Scientist: Staphopain A is a cysteine protease from Staphylococcus aureus. The site in question mixes exposed backbone, aromatic rings and charged side chains, so a binder must cover greasy surface while compensating polar groups for the water they lose. Our starting point is a 79-residue minibinder.

The target sequence is: YNEQYVNKLENFKIRETQGNNGWCAGYTMSALLNATYNTNKYHAEAVMRFLHPNLQGQQFQFTGLTPREMIYFEQTQGRSPQLLNRMTTYNEVDNLTKNNKGIAILGSRVESRNGMHAGHAMAVVGNAKLNNGQEVIIIWNPWDNGFMTQDAKNNVIPVSNGDHYQWYSSIYGY

The starting binder is: MKLDPEKYSEEELEEILEIIMFGFFDMDILEKFIKELEKDKEKNKKEYDELMAIYENNLELYNAVKKELDKIRRRKGEN

A model of the two together, with the target as the first chain:
């Protein structure tokens, strides 16, 4: 980044990316918990199996997690997450991230396919102020082996396949 | 699974919609994987047909819930 200021979850690392599975929430929570606890013990498949011990085959491969299941899992791991029915602001990201608290993005695909707007979970890595004064949020889409920047005043996130996700809700306090 | 959306409140339908979008199946990934299977549909026919059935069933449920939500919001004067 060409920036005046950068703030990130210190220990956020990409250790795995999402394959042909529905586990975006599992990847998101695993990366955030590994960062906030400074550990490497969380993995998407294990998170999904913990929450869905009886699913098999394609049902397990393509299952996701509801926002309630995400909150529940975080609570079992000693966190006190809260639901926010909007995008977090630049200052909220800065304050939460400085205090080692994670933020998960709940996205709704803008593009309608057969009338449906798919759901997708992504992680907040941190925030930055660019040399031109623009305030951005640093995001990990679990599809990607890399981070992206999002204008902090724009809740429509362009993603690597050309689609856009509206950041309509957040789960924070990981 | 058969669902009668008219039996539920607006709040219950909103929760059901999130369960469909995030909980049941990741529809974005299903769409992607179905496209990969289409590259050789004859070779992949059984797997393709199984995933399409899951996709279409979940889509039908989503659309039914969304349609009832839209009706409720119109009656309240919200859009």

Colleague: All the structures and binding outcomes here are computed predictions, with nothing measured. Each candidate is built on the best design so far, the incumbent, and compared with it.

Scientist: Should I expect D26S with Y62S to boost binding?

Colleague: No, expect a decline. The binder's loop residue D26 lies against target G22 and shares a backbone hydrogen bond with target F62, while its Y62, in helix 3, covers target G115 and M116. The candidate cannot be placed reliably, so its new contacts are unknown.

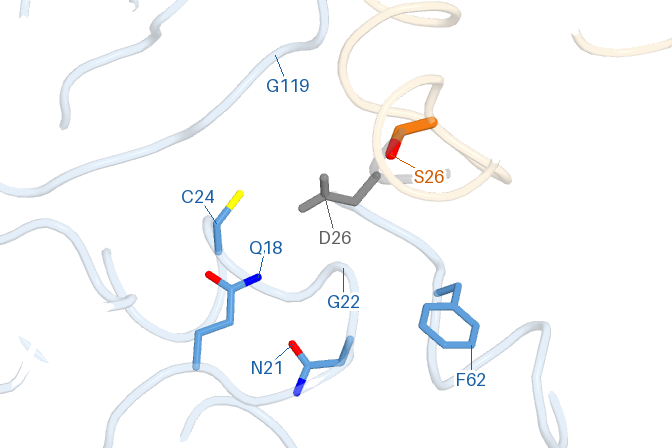
Binder mutation D26S, old side chain gray and new orange, with target residues including G22, C24 and F62 in blue. Each close-up shows one of several predicted models, with close polar atoms joined by dashes; the text counts only contacts that most of the models share.

Scientist: Do I29Q, I54M and L59I push affinity up or down?

Colleague: Up, by a large predicted margin, making this the incumbent. In helix 2, binder Q29 trades target N20 for Q18 while keeping N21 and F62. In helix 3, M54 rests on target Q58 and F62, where isoleucine only grazed Q58, and I59 keeps leucine's partners, target N114 and M116. An amide may suit that polar loop, and methionine may reach farther, but the credit cannot be divided.

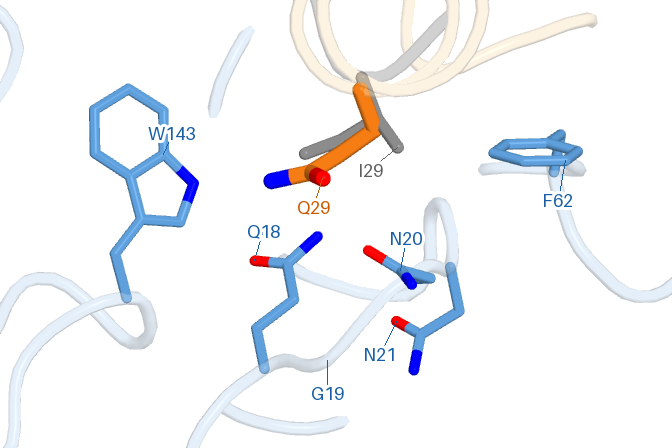
Binder mutation I29Q near target Q18, N20, N21 and F62.

Scientist: Does the candidate with F22R, G23D and D26T outperform the incumbent?

Colleague: No, it is predicted to underperform. Binder F22, in helix 1, sits among target P67, L106, G119, H120 and Y168. Arginine instead forms a salt bridge with target E69, and the binder shifts. D23 loses glycine's backbone hydrogen bonds to target T63 and G64, and T26 loses a bond to target Q18.

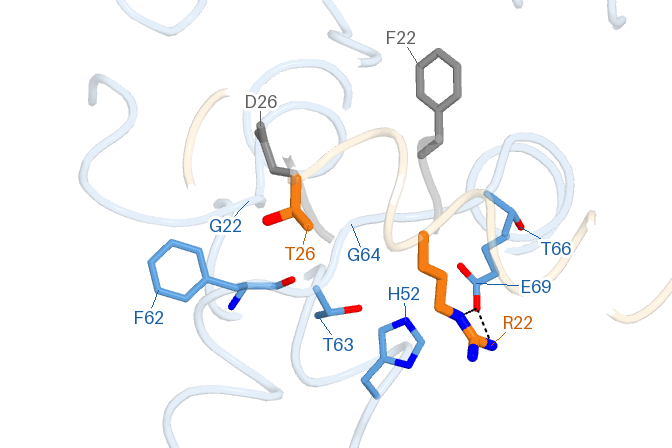
Binder mutations F22R and D26T with target H52, F62, G64 and E69.

Scientist: Sort M21Q, L51I and I59T, taken together, into a bin: stronger binder, weaker binder, or no change.

Colleague: A much weaker binder, as modelled. Q21 in helix 1 adds hydrogen bonds to target S108 and H117, while binder positions 51 and 59 keep their partners. Binder E18 loses its bond to target Y168, but the contacts don't readily explain so large a drop.

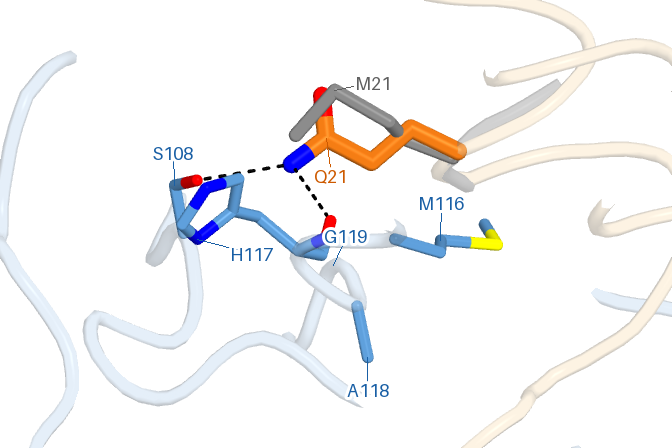
Binder mutation M21Q beside target S108, H117 and G119.

Scientist: Say we engineer in F22S and I59L. Gain, loss, or no real change?

Colleague: A large predicted loss. Serine only skims the pocket that phenylalanine filled, and the backbone bond to target L65 from that position goes. Binder L59 still meets target N114 and M116. The emptied pocket is the likelier cause, though neither mutation is isolated.

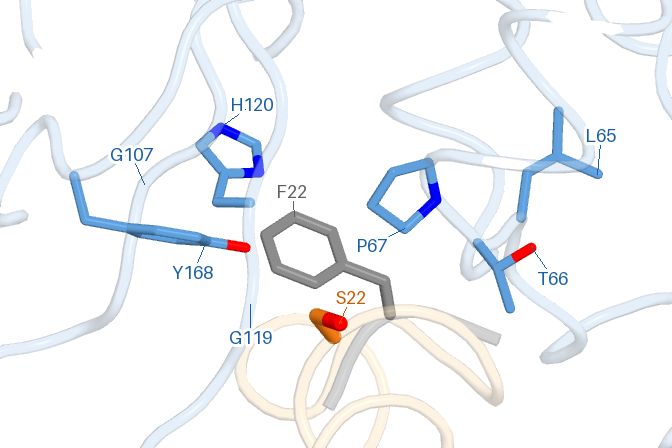
Binder mutation F22S among target L65, P67, H120 and Y168.

Scientist: Should I expect F25G to boost binding?

Colleague: Yes, a slight boost is predicted, and it becomes the incumbent. This binder loop position gives up its packing against target Q59 and F62. Its neighbour D26, however, switches its backbone bond from target F62 to G22, touches target C24 and hydrogen-bonds to target H120. Glycine's flexibility may let the aspartate settle into the cleft, repaying the lost ring.

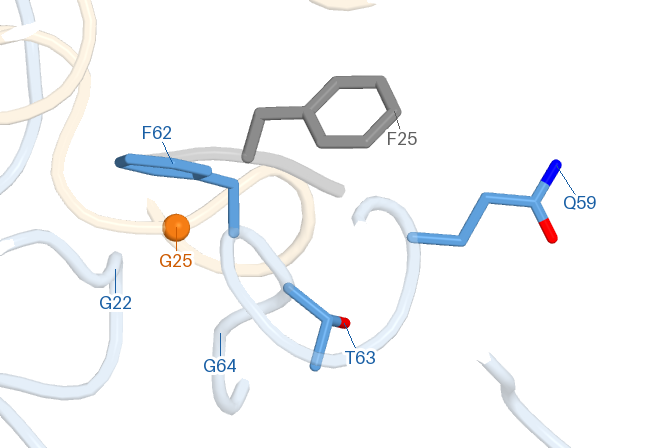
Binder mutation F25G with target G22, Q59 and F62.

Scientist: What is your opinion of M21Y with F33R: affinity up or down?

Colleague: Down, in the prediction. Binder Y21 keeps methionine's partners and adds a hydrogen bond to target S108, while R33 in helix 2 meets target N20 and F62 as phenylalanine did. The cost may lie elsewhere, since binder D26 loses its backbone bond to target G22, and binder E18 its bond to target Y168.

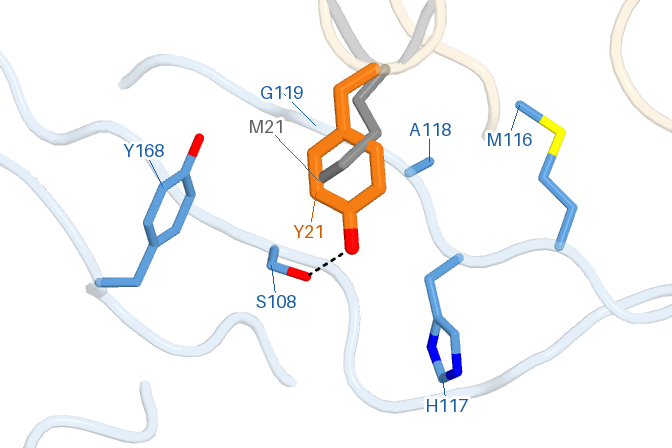
Binder mutation M21Y near target S108, H117, A118 and G119.

Scientist: Is it fair to say that D26G, Q29K and N63R together beat the incumbent?

Colleague: No, the computed binding is far poorer. Binder D26 hydrogen-bonds to target Q18, H120 and W143, and glycine keeps none of these. K29 stays against target W143 but drops the bond to target G19, while R63 retains the bond to target N114. I suspect the missing carboxylate most.

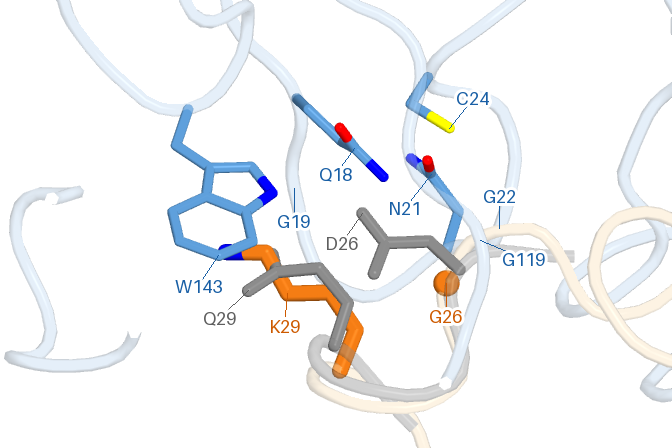
Binder mutations D26G and Q29K with target Q18, G19, C24 and W143.

Scientist: Which bin takes D26G with Y62F: stronger, weaker, or unchanged?

Colleague: Weaker, and predicted to be much so. The polar network around binder position 26 disappears again. Phenylalanine at binder position 62 still covers target G115 and M116 but lacks tyrosine's bond to the backbone of target H117. Two large losses sharing D26G strengthen the case for aspartate.

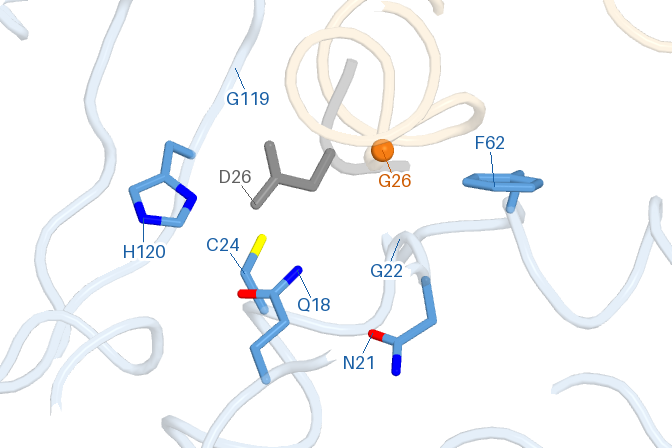
Binder mutation D26G beside target Q18, G22, C24 and H120.

Scientist: Suppose we introduce Y55W. Gain, loss, or no real change?

Colleague: No real change is predicted, so the incumbent stays. This helix 3 position exchanges a hydrogen bond to target N114 for packing against the same residue, apparently an even trade.

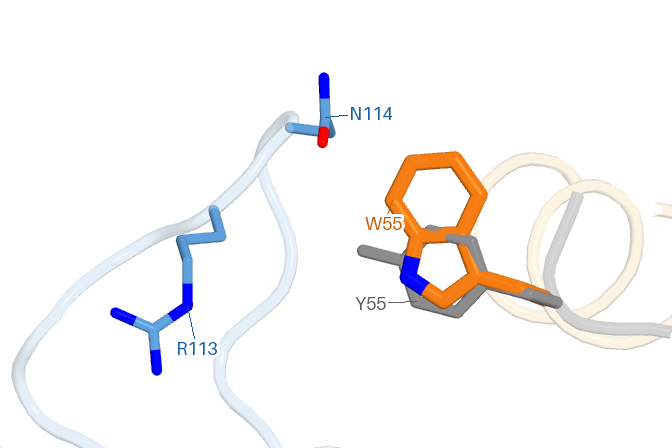
Binder mutation Y55W next to target R113 and N114.

Scientist: Should I expect a boost from F24S and D28A?

Colleague: Yes, expect a slight one, and both mutations carry forward. Binder position 24 hardly engages the target either way. In helix 2, A28 still rests on target W143 but gives up a salt bridge to target R109 and hydrogen bonds to N161 and Y165. It also removes a negative charge near target D163. Less repulsion and a smaller cost of shedding water might outweigh those bonds, though F24S could contribute.

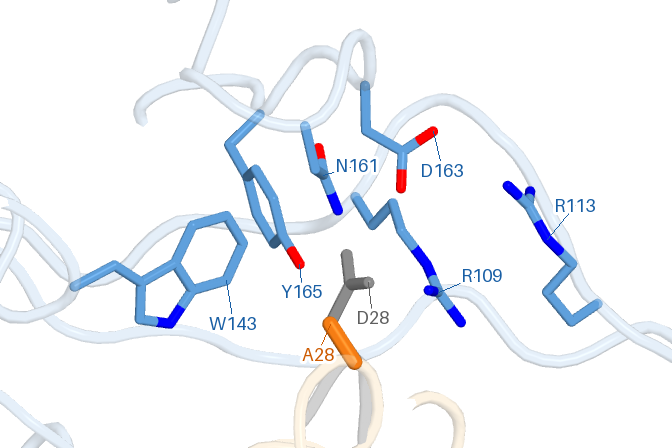
Binder mutation D28A among target R109, W143, D163 and Y165.

Scientist: Would K45P with N63F move affinity up or down?

Colleague: Down, as computed. Binder N63 hydrogen-bonds to the backbone of target N114, whereas phenylalanine finds no lasting partner. Binder position 45 has no stable contact before or after, but proline could disturb helix 3, because it lacks the backbone NH that helices rely on.

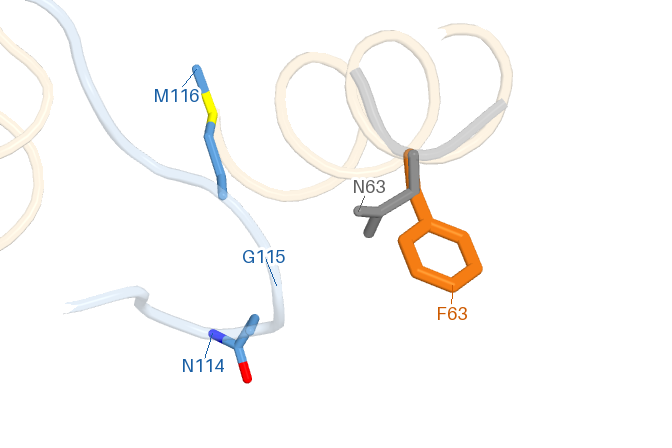
Binder mutation N63F with target N114, G115 and M116.

Scientist: Does the candidate carrying L30F and M54Q outperform the incumbent?

Colleague: No, predicted performance is on par, and it is not kept. Binder F30 leans on target F62 just as leucine did. Q54 stays against target Q59 and replaces packing on target Q58 with a hydrogen bond, suggesting that this patch accepts polar as well as greasy partners.

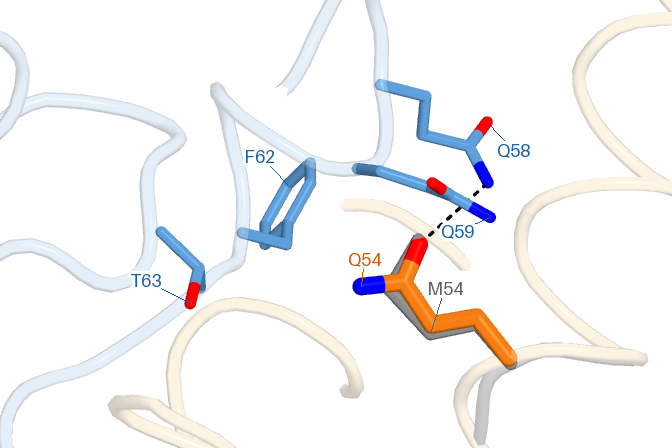
Binder mutation M54Q near target Q58, Q59 and F62.

Scientist: How would you bin G25T, I59H and Y62M: stronger, weaker, or no change?

Colleague: Far weaker, by prediction. Binder T25 and H59 gain hydrogen bonds to the target backbone at F62 and N114 respectively, and M62 touches target M116 and H117 where tyrosine covered G115 and M116. Meanwhile binder E18 loses target Y168, and M21 loses target S108. Threonine may restrict the loop, but any of the three could be responsible.

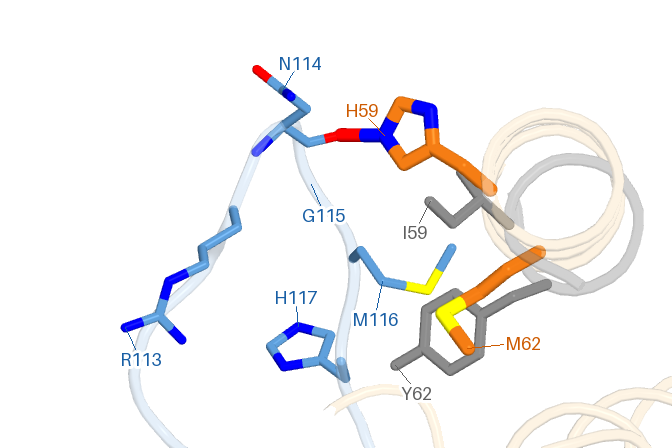
Binder mutations I59H and Y62M along target N114, G115, M116 and H117.

Scientist: Say we make M27L, M54T and Y55N. Gain, loss, or neither?

Colleague: A predicted loss. Binder L27 keeps target M116 and A118, and position 55 is marginal with either side chain. T54 no longer reaches target Q58 and Q59, which is the clearest local change and a plausible contributor.

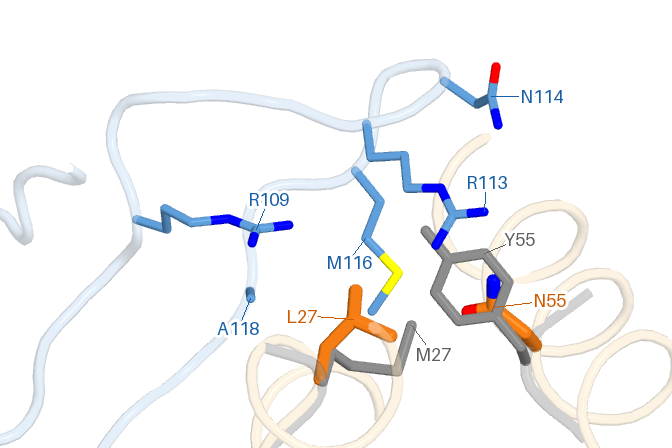
Binder mutations M27L and Y55N with target R113, N114, M116 and A118.

Scientist: Should I expect E18A, G23N and N63V to improve binding?

Colleague: No, expect a slight decline. Binder A18 loses glutamate's hydrogen bond and packing with target Y168. N23 preserves the backbone bond to target G64, and V63 trades the bond to target N114 for contact with G115. The two lost polar links may explain the dip.

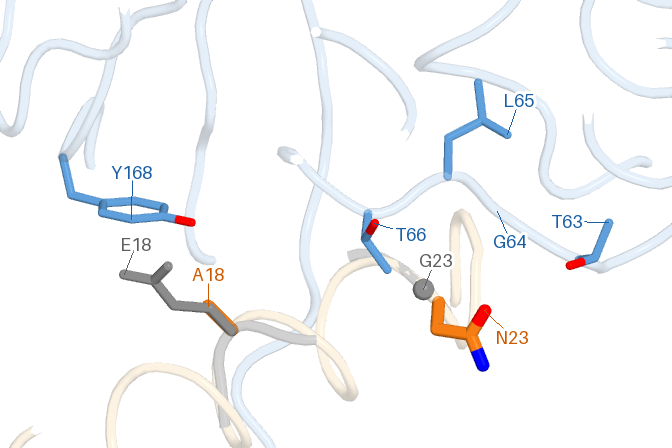
Binder mutations G23N and E18A near target G64, T66 and Y168.

Scientist: I'd welcome your view on whether M54I with I59V pushes affinity up or down.

Colleague: Neither direction, the prediction suggests, so the incumbent stands. Binder I54 retains target Q58 and Q59, and V59 retains target N114 and M116. Methionine at 54 therefore seems dispensable in this setting.

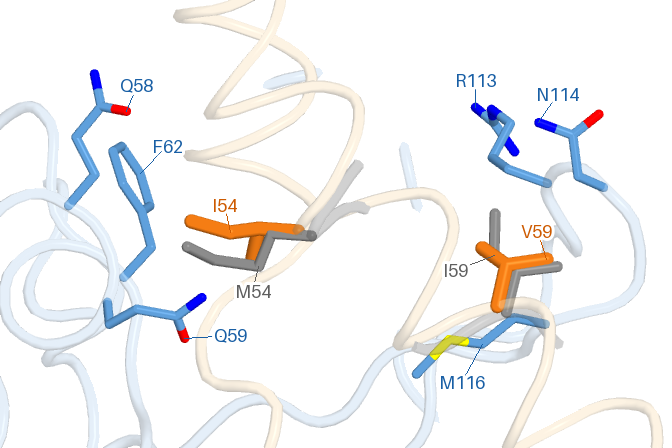
Binder mutations M54I and I59V with target Q58, Q59, N114 and M116.

Scientist: Is it fair to say that F22M with Y62F outperforms the incumbent?

Colleague: No, modelled binding is on par, and the incumbent remains. Binder M22 lies against target P67, G119 and H120, so a flexible hydrophobic chain can apparently stand in for the ring. At binder position 62, phenylalanine keeps target G115 and M116 and adds H117. That points further toward D26G as the problem in its earlier pairing with Y62F.

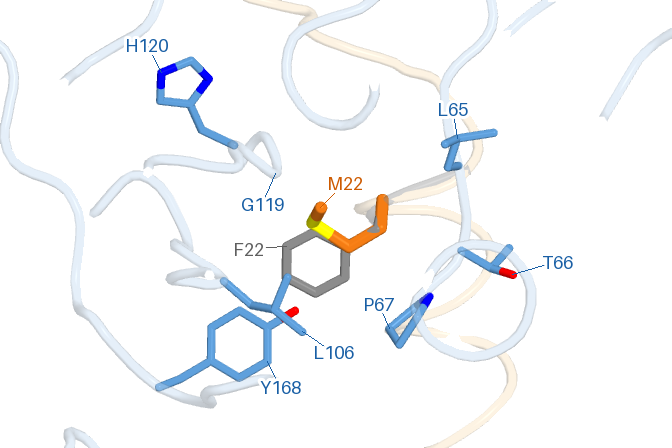
Binder mutation F22M among target P67, L106, G119 and H120.

Scientist: Sort the candidate with I19A, M21E and D26G: stronger, weaker, or no change.

Colleague: Much weaker, in the prediction. Binder A19 only brushes target T66, where isoleucine packed. E21 keeps its backbone bond to target G119 but loses methionine's packing, and G26 forfeits the bonds to target Q18, H120 and W143. This fits the other D26G candidates, though all three mutations remove contacts.

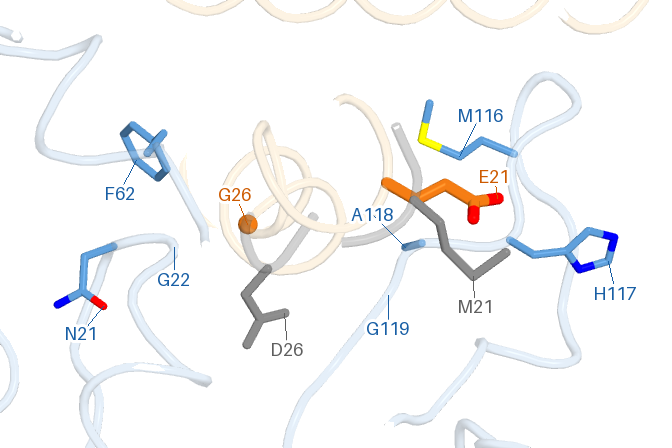
Binder mutations D26G and M21E with target G22, F62 and G119.

Scientist: Which design comes out best overall?

Colleague: The one carrying F24S, F25G, D28A, I29Q, I54M and L59I. It is predicted to bind far better than the start, with a confidently modelled interface.

Its sequence is: MKLDPEKYSEEELEEILEIIMFGSGDMAQLEKFIKELEKDKEKNKKEYDELMAMYENNIELYNAVKKELDKIRRRKGEN

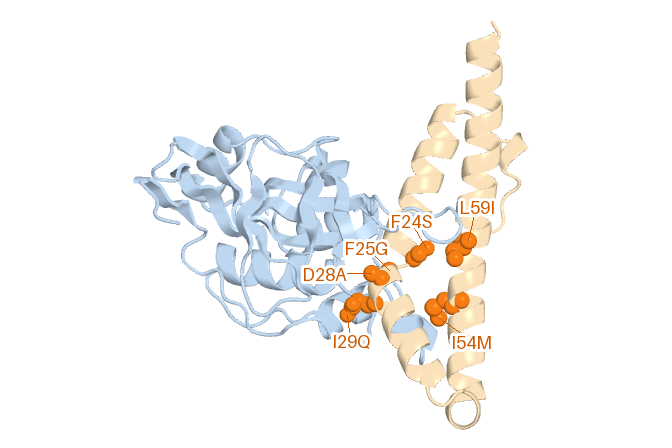
The whole final complex, with the target pale blue, the binder pale orange and side chains that differ from the start as orange spheres.

Scientist: So what does this target want from a binder?

Colleague: The predictions favor two apparent anchors. One is a sizeable hydrophobic side chain at binder position 22, phenylalanine or perhaps methionine, in the pocket around target P67 and G119. The other is aspartate at binder position 26, bonding to target Q18, H120 and W143, helped slightly by glycine at 25. Both anchors are inferred from combined mutations.

Around them, the favored binder keeps M21 against target S108 and G119, E18 bonded to target Y168, and N63 bonded to target N114. An aliphatic residue at 59 and an aromatic one at 62 cover target M116. Alanine at 28 and glutamine at 29 sit against target W143, while binder positions 30, 54 and 55 allow some variety.

The predictions disfavor serine or arginine at 22, replacing the aspartate at 26, polar substitutes for M21 or I59, and possibly proline in helix 3. Nor do they reward hydrogen bonds for their own sake: several candidates add them and fare worse, while trimming side chains near the binder's loop brings slight predicted gains.